# Working through side-chain swaps in a nanobody against a DUF6916 protein

The starting design was a 113-residue nanobody (VHH) set against the strands and neighboring loops of a DUF6916 family protein from Nocardioides aromaticivorans.

Target sequence: MQWLTHDDFAGRIGETFTVATADGGRVALVLVEATLGPDLGGPGPDGATRHQFALVLDGPDGLGQAVRRVEHGDLGTIDLFLVPIGHGRYEAAFG

Starting nanobody: EVQLVESGGGVVQPGGSLRLSCVASRISLGDDVIAWYRQTPGNQRDWLATIITNGYIVYADSVKGRFTVSRDNAKNTVYLQMNSLRPEDTALYYCRDNTRGYWGQGTLVTVSS

Predicted starting complex, target first:
Amino acid sequence: MQWLTHDDFAGRIGETFTVATADGGRVALVLVEATLGPDLGGPGPDGATRHQFALVLDGPDGLGQAVRRVEHGDLGTIDLFLVPIGHGRYEAAFG
Amino acid sequence: EVQLVESGGGVVQPGGSLRLSCVASRISLGDDVIAWYRQTPGNQRDWLATIITNGYIVYADSVKGRFTVSRDNAKNTVYLQMNSLRPEDTALYYCRDNTRGYWGQGTLVTVSS
Repeated sequence: MQWLTHDDFAGRIGETFTVATADGGRVALVLVEATLGPDLGGPGPDGATRHQFALVLDGPDGLGQAVRRVEHGDLGTIDLFLVPIGHGRYEAAFG
Repeated sequence: EVQLVESGGGVVQPGGSLRLSCVASRISLGDDVIAWYRQTPGNQRDWLATIITNGYIVYADSVKGRFTVSRDNAKNTVYLQMNSLRPEDTALYYCRDNTRGYWGQGTLVTVSS
């Protein structure tokens, strides 16, 4: 499984990420922001490091806050902690 | 061969309007995620808007309120209505089927100052 960084998302504004829902459905979200933080995050698996960053995704309302399995055609399957921030927007922060 | 074809580009004055079309052959766009992009020479493509399966539409901030996406499944076509055009909207405009990964060839929009 990959250790993702801001660079994995920065060139993908406008690309679609498909979220599986608990009822077996799928919801498409569009990546609208990828923001690099100023600081390094904490150590990752096996001591890996990266700068903190955040994504904003946009799509239909109705997803509650949860860790969600997300699919993207090039990045594959990733788990994101999606936090609704209003008006069909969701944030995923990476430390 | 699958083709996406954009049309409707042209020369307009600032403040004018154009409607672009993206029509597909050999595939149905009805359920697909379709996006519009534009590109100026020497720059990367800029994302403009995306329509997703349930008809939800996401716009880039730079075009919100001026551009509108719509879909006509009977014609296998997605439209980009562009209003209040500005010289900085001059670009080659592309549609992309983001579900399948197909790009159109582009249609040129020139907004003369």

With residues numbered sequentially rather than by an antibody scheme, the binder's framework Trp47 lay across target Ile13, Gly14, Val30 and Val32, and its CDR1 Val33 rested on Thr16. CDR2 supplied Thr50, Ile52, Tyr56 and Val58, which covered the surface from target Ala28 and Val30 to Asp58, Gly59 and Pro60.

Nothing here was measured in a lab, so every structure and every effect is a computed prediction. Each variant was built on and compared with the best design so far, called the template.

## V33I, T50V, Y56K and V58G

Binder Val33 touched target Thr16, Thr50 touched Val30, Tyr56 hydrogen-bonded to Asp58 and the Gly59 backbone, and Val58 leaned on Val30 and Asp58. Together, the four swaps were predicted to be strongly deleterious. No reliable pose emerged. Losing both the tyrosine ring and the Val58 side chain may have stripped too much packing surface, though no single swap could be blamed.

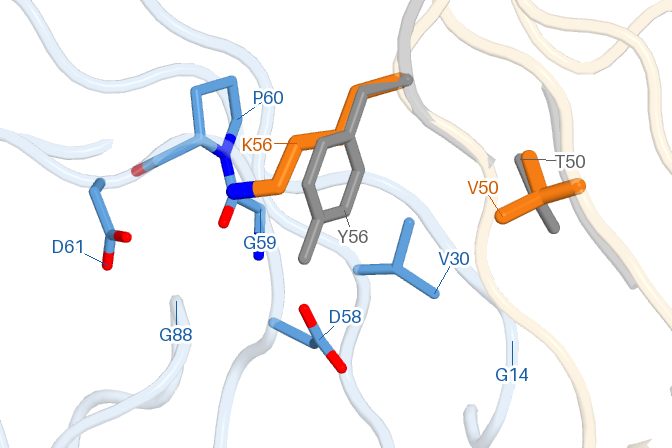
Y56K and T50V laid onto the template's pose near target Val30, Asp58 and Gly59, with old side chains gray, new ones orange and target residues blue. The close-ups each come from a single predicted structure, whose polar contacts are dashed; the discussion ignores those that don't recur across predictions.

## V33T, I52P, Y56W and N98P

Besides Val33 and Tyr56, this variant replaced binder Ile52, which lay against target Ala28 and Pro60, and CDR3 Asn98, which grazed Gly14. The prediction was a severely destabilized complex, with no dependable docking. Proline restricts the backbone, so adding two might have distorted the binding loops.

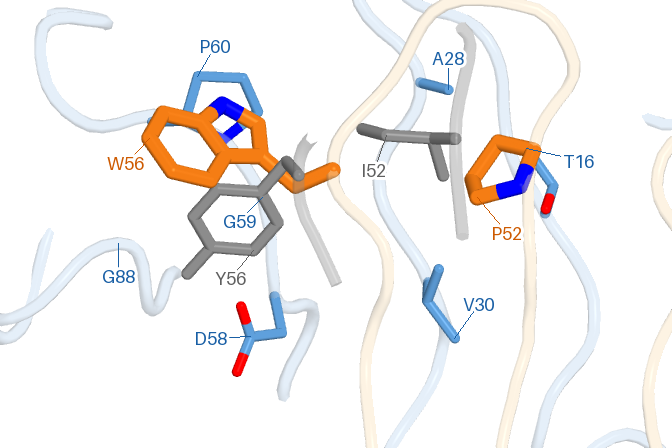
Y56W and I52P near target Ala28, Asp58, Gly59 and Pro60.

## R100N

Arg100 in the binder's CDR3 had no persistent contact with the target. Swapping it for asparagine was predicted to be beneficial, and this variant became the template.

Asn100 made no lasting contact either, so the effect was presumably indirect. In the new model, binder Thr50 and Asn98 hydrogen-bonded to the target's Gly14 backbone, Tyr37 did the same at Ile13, and Arg96 formed a salt bridge with Glu15. Meanwhile, Ile52 sat more loosely and Tyr56 lacked its bond to Gly59.

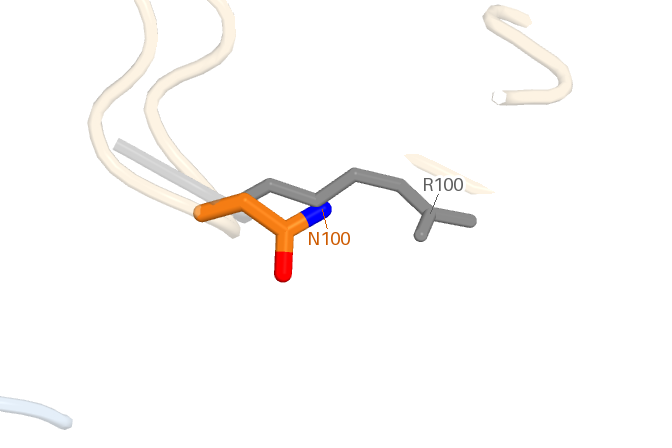
R100N, with the old binder laid onto the new pose and no target residue close enough to draw.

## V33Q, T50L, I52T and N98H

Binder Thr50 and Asn98 both bonded to target Gly14, while Val33 rested on Thr16 and Ile52 brushed Thr16, Ala28 and Val30. This set was predicted to be highly deleterious, and the nanobody found no convincing placement. Leucine cannot replace threonine's side-chain hydrogen bond, which was one possible cause among several.

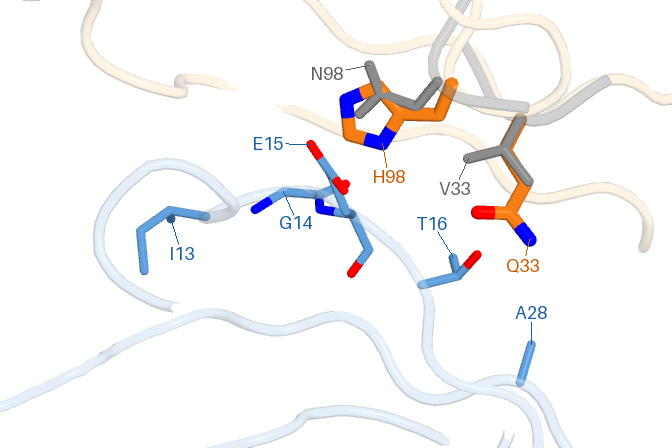
N98H and V33Q laid onto the template's pose near target Gly14, Glu15 and Thr16.

## I52S, Y56N, V58F and N98G

These swaps altered the binder's light Ile52 contacts, Tyr56 on target Asp58 and Gly59, Val58 on Val30 and Asp58, and the Asn98 bond to Gly14. They were predicted to destabilize the complex greatly. The pose became uncertain, perhaps because three side chains shrank while a bulky ring crowded position 58.

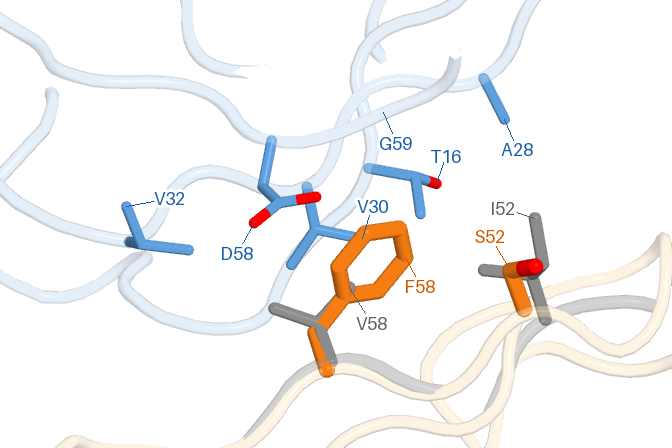
V58F and I52S laid onto the template's pose near target Ala28, Val30 and Asp58.

## V33I, T50R, R96K and N98R

Here the outgoing binder residues were Val33 on target Thr16, Thr50 and Asn98 on Gly14, and Arg96 paired with Glu15. A large deleterious effect was predicted, and no trustworthy complex formed. Lysine kept the charge at 96, but two long arginines may have fitted poorly where short side chains had met the target backbone.

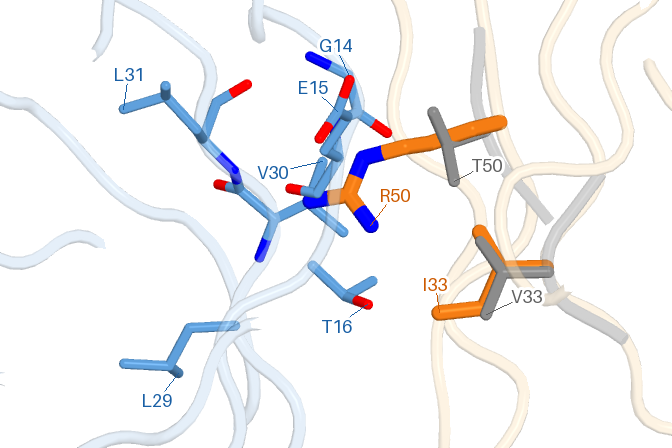
T50R and V33I laid onto the template's pose near target Gly14, Thr16 and Val30.

## Y56N and R96L

Binder Tyr56 bonded to target Asp58 and covered Gly59, while Arg96 held the salt bridge to Glu15. Replacing both was predicted to be deleterious. The nanobody docked differently, with Asn56 making no stable contact and Leu96 just grazing target Gly95. Removing anchors from two parts of the site probably let it shift.

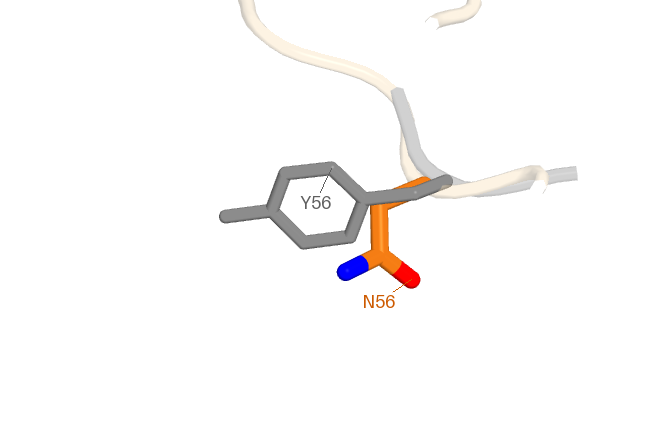
Y56N, with the old binder laid onto the new pose and no target residue close enough to draw.

## Y56L

This variant changed only binder Tyr56, the partner of target Asp58 and Gly59. Leucine was predicted to destabilize the complex sharply, leaving no well-defined pose. This template may have depended on the tyrosine's hydroxyl or flat ring, neither of which leucine offers.

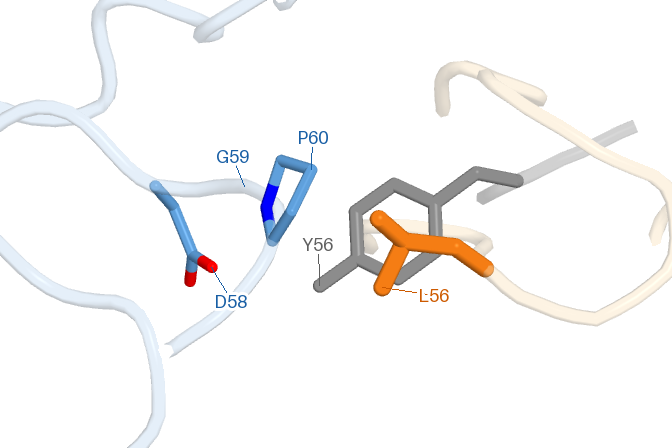
Y56L beside target Asp58, Gly59 and Pro60.

## V58I

Binder Val58 sat against target Val30 and Asp58. Adding one methyl group was predicted to be strongly deleterious.

Ile58 kept both neighbors, and binder Ile52 gained contact with Pro60, but the Tyr37 and Thr50 backbone bonds and the Arg96 salt bridge disappeared. In this template, the extra bulk seemed to nudge the binder away from the target's Ile13 to Glu15 segment.

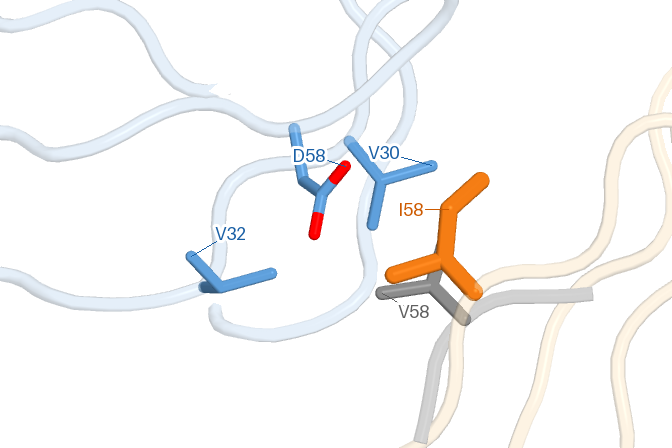
V58I beside target Val30, Val32 and Asp58.

## N98D

The binder's Asn98 hydrogen-bonded to the backbone of target Gly14. Its acidic counterpart was predicted to destabilize the complex.

Asp98 only skimmed Gly14 and Thr16. Binder Ile52 gained packing on Ala28 and Tyr56 on Pro60, but the polar links from Tyr37, Thr50 and Arg96 were lost. Aspartate lacks asparagine's hydrogen-bond donor and brings negative charge near target Glu15, and either could explain the result.

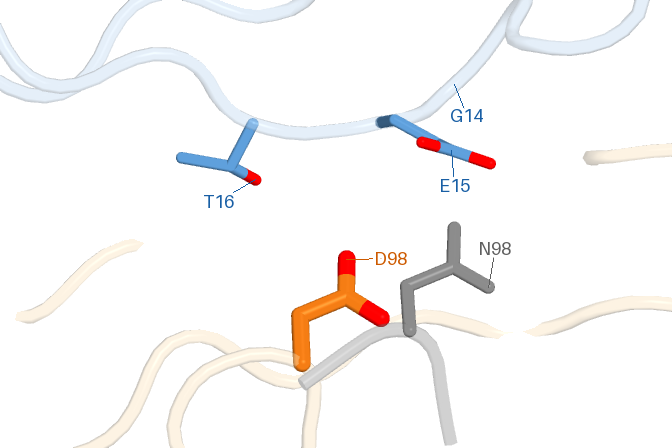
N98D beside target Gly14, Glu15 and Thr16.

## T50Q and Y56N

Binder Thr50 bridged target Gly14 and Val30, and Tyr56 engaged Asp58 and Gly59. The pair of amides was predicted to be very deleterious. No credible pose remained, which suggested that being polar was not enough without the right length and shape.

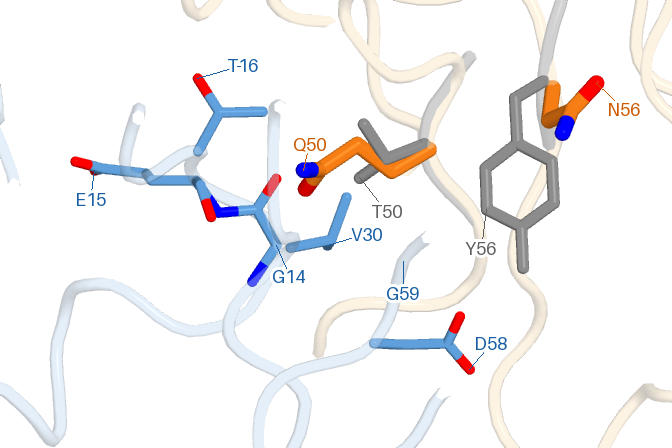
T50Q and Y56N laid onto the template's pose near target Gly14, Val30 and Asp58.

## Y56Q

Binder Tyr56, still bonded to target Asp58 and resting on Gly59, became glutamine. The complex was predicted to be heavily destabilized, and its arrangement was unresolved. Glutamine can donate hydrogen bonds, but it is flexible and probably made a poor substitute for the ring's packing.

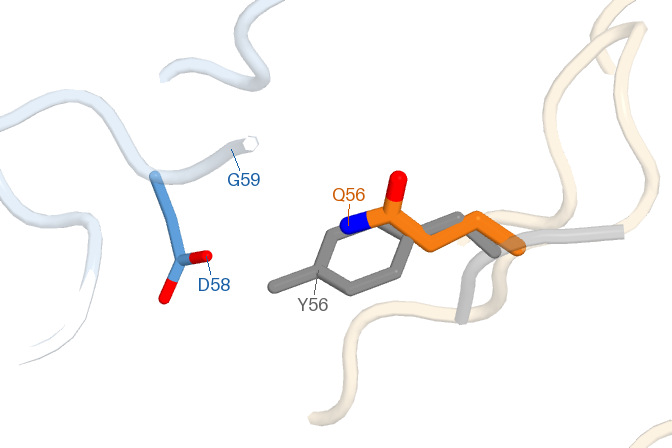
Y56Q beside target Asp58 and Gly59.

## T50E

On the binder, Thr50 offered a hydroxyl to the target's Gly14 backbone while nestling against Val30. Glutamate was predicted to be severely deleterious and gave no settled pose. It would likely bury a charge beside a hydrophobic residue while removing a hydrogen-bond donor.

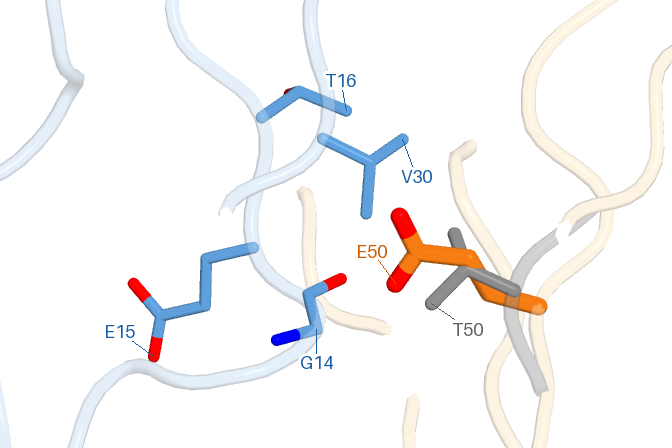
T50E laid onto the template's pose near target Gly14, Glu15 and Val30.

## V33P, N54Y, Y56L and V58I

Binder Val33 touched target Thr16, Tyr56 engaged Asp58 and Gly59, and Val58 met Val30 and Asp58, while CDR2 Asn54 had no regular partner. The combination was predicted to stabilize the complex, and all four swaps entered the template.

Pro33 and Ile58 kept their predecessors' contacts, Leu56 lay on Gly59 and Pro60, and Tyr54 stayed clear of the target. Elsewhere, binder Ile52 settled on Ala28, Arg96 added packing against Glu15, and Asn98 gained a hydrogen bond to Thr16.

Y56L and V58I had each been predicted to be strongly deleterious alone, so their effects depended on context. The smaller residue at 56 may have made room for the larger one at 58, or Pro33 or Tyr54 may have reshaped the loops. No variant separated these possibilities.

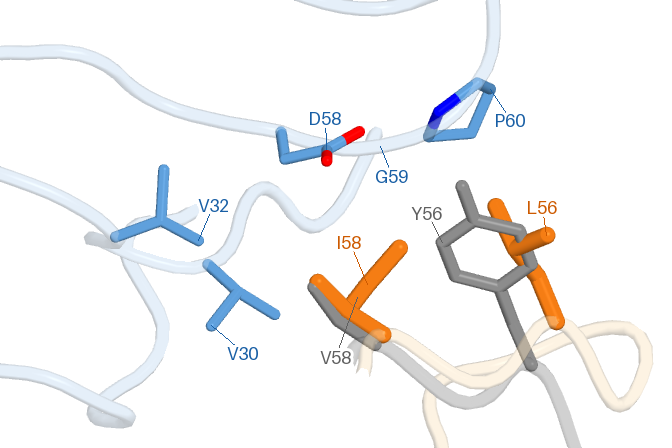
V58I and Y56L near target Val30, Asp58, Gly59 and Pro60.

## G55E and I57V

Neither Gly55 nor Ile57 in the binder's CDR2 touched the target consistently. The two swaps were predicted to be beneficial and were carried forward.

Glu55 and Val57 also stayed out of contact, but binder Ile52 now packed against target Val30. A small adjustment of CDR2 was plausible, although the contacts did not show which swap mattered.

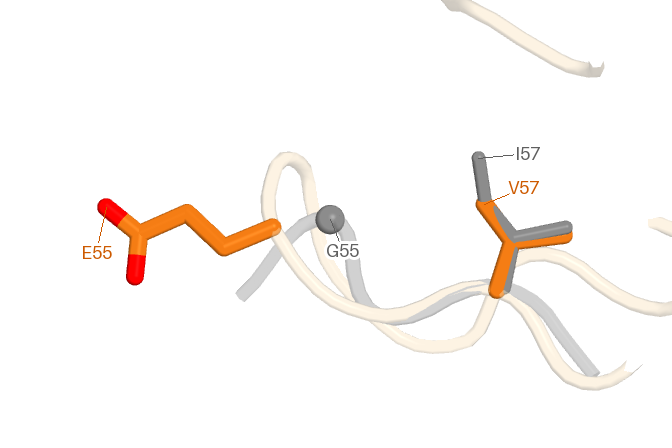
G55E and I57V, with no target residue close enough to draw.

## T50K, I52V, L56T and R96A

Binder Thr50 met target Gly14 and Val30, Ile52 covered Ala28 and Val30, Leu56 covered Gly59 and Pro60, and Arg96 paired with Glu15. Changing all four was predicted to destabilize the complex profoundly, with no clear binding mode. The lost salt bridge, the trimmed hydrophobic side chains and the long lysine could each have contributed.

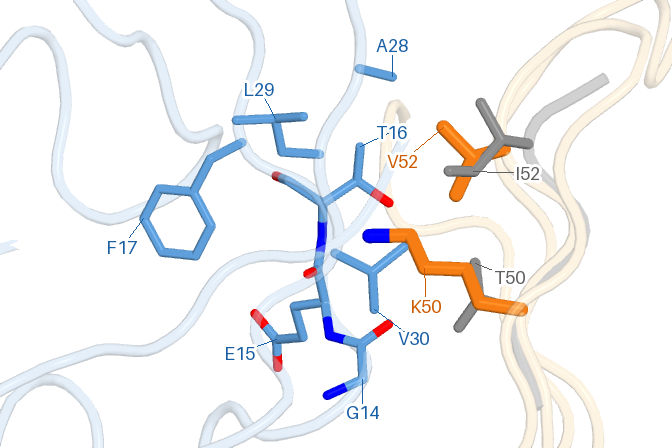
T50K and I52V laid onto the template's pose near target Gly14, Ala28 and Val30.

## The resulting design and what the target wants

The best design carried V33P, N54Y, G55E, Y56L, I57V, V58I and R100N. It was predicted to form a far more favorable complex than the start, with a confidently modelled interface.

Final nanobody: EVQLVESGGGVVQPGGSLRLSCVASRISLGDDPIAWYRQTPGNQRDWLATIITYELVIYADSVKGRFTVSRDNAKNTVYLQMNSLRPEDTALYYCRDNTNGYWGQGTLVTVSS

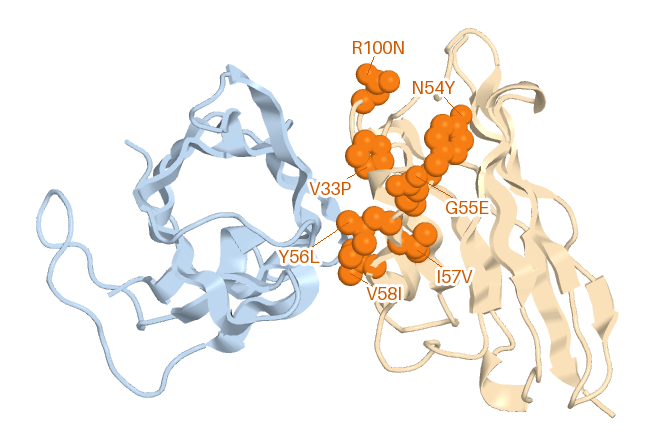
The whole final complex, with the target pale blue, the binder pale orange and side chains that differ from the start shown as orange spheres.

The predictions favored polar partners along the target's Ile13 to Thr16 segment. On the binder, that meant Tyr37 bonding to the Ile13 backbone, a short hydroxyl-bearing Thr50 at Gly14, a positive Arg96 at Glu15, and a neutral Asn98 amide reaching Gly14 and Thr16.

Beside that network, they favored nonpolar packing: binder Trp47 over Ile13, Gly14, Val30 and Val32, Pro33 on Thr16, Ile52 on Ala28 and Val30, Leu56 on Gly59 and Pro60, and Ile58 on Val30 and Asp58. Tyr37 and Trp47 were never varied, so their roles rested on contacts alone.

The predictions argued against an acid at binder position 50 or 98 and against glutamine at 56. Every variant that replaced Thr50 or Arg96 fared worse, although most carried other swaps too. Leu56 and Ile58 were favored only as part of the set with Pro33 and Tyr54, so the models gave no support for introducing either one alone.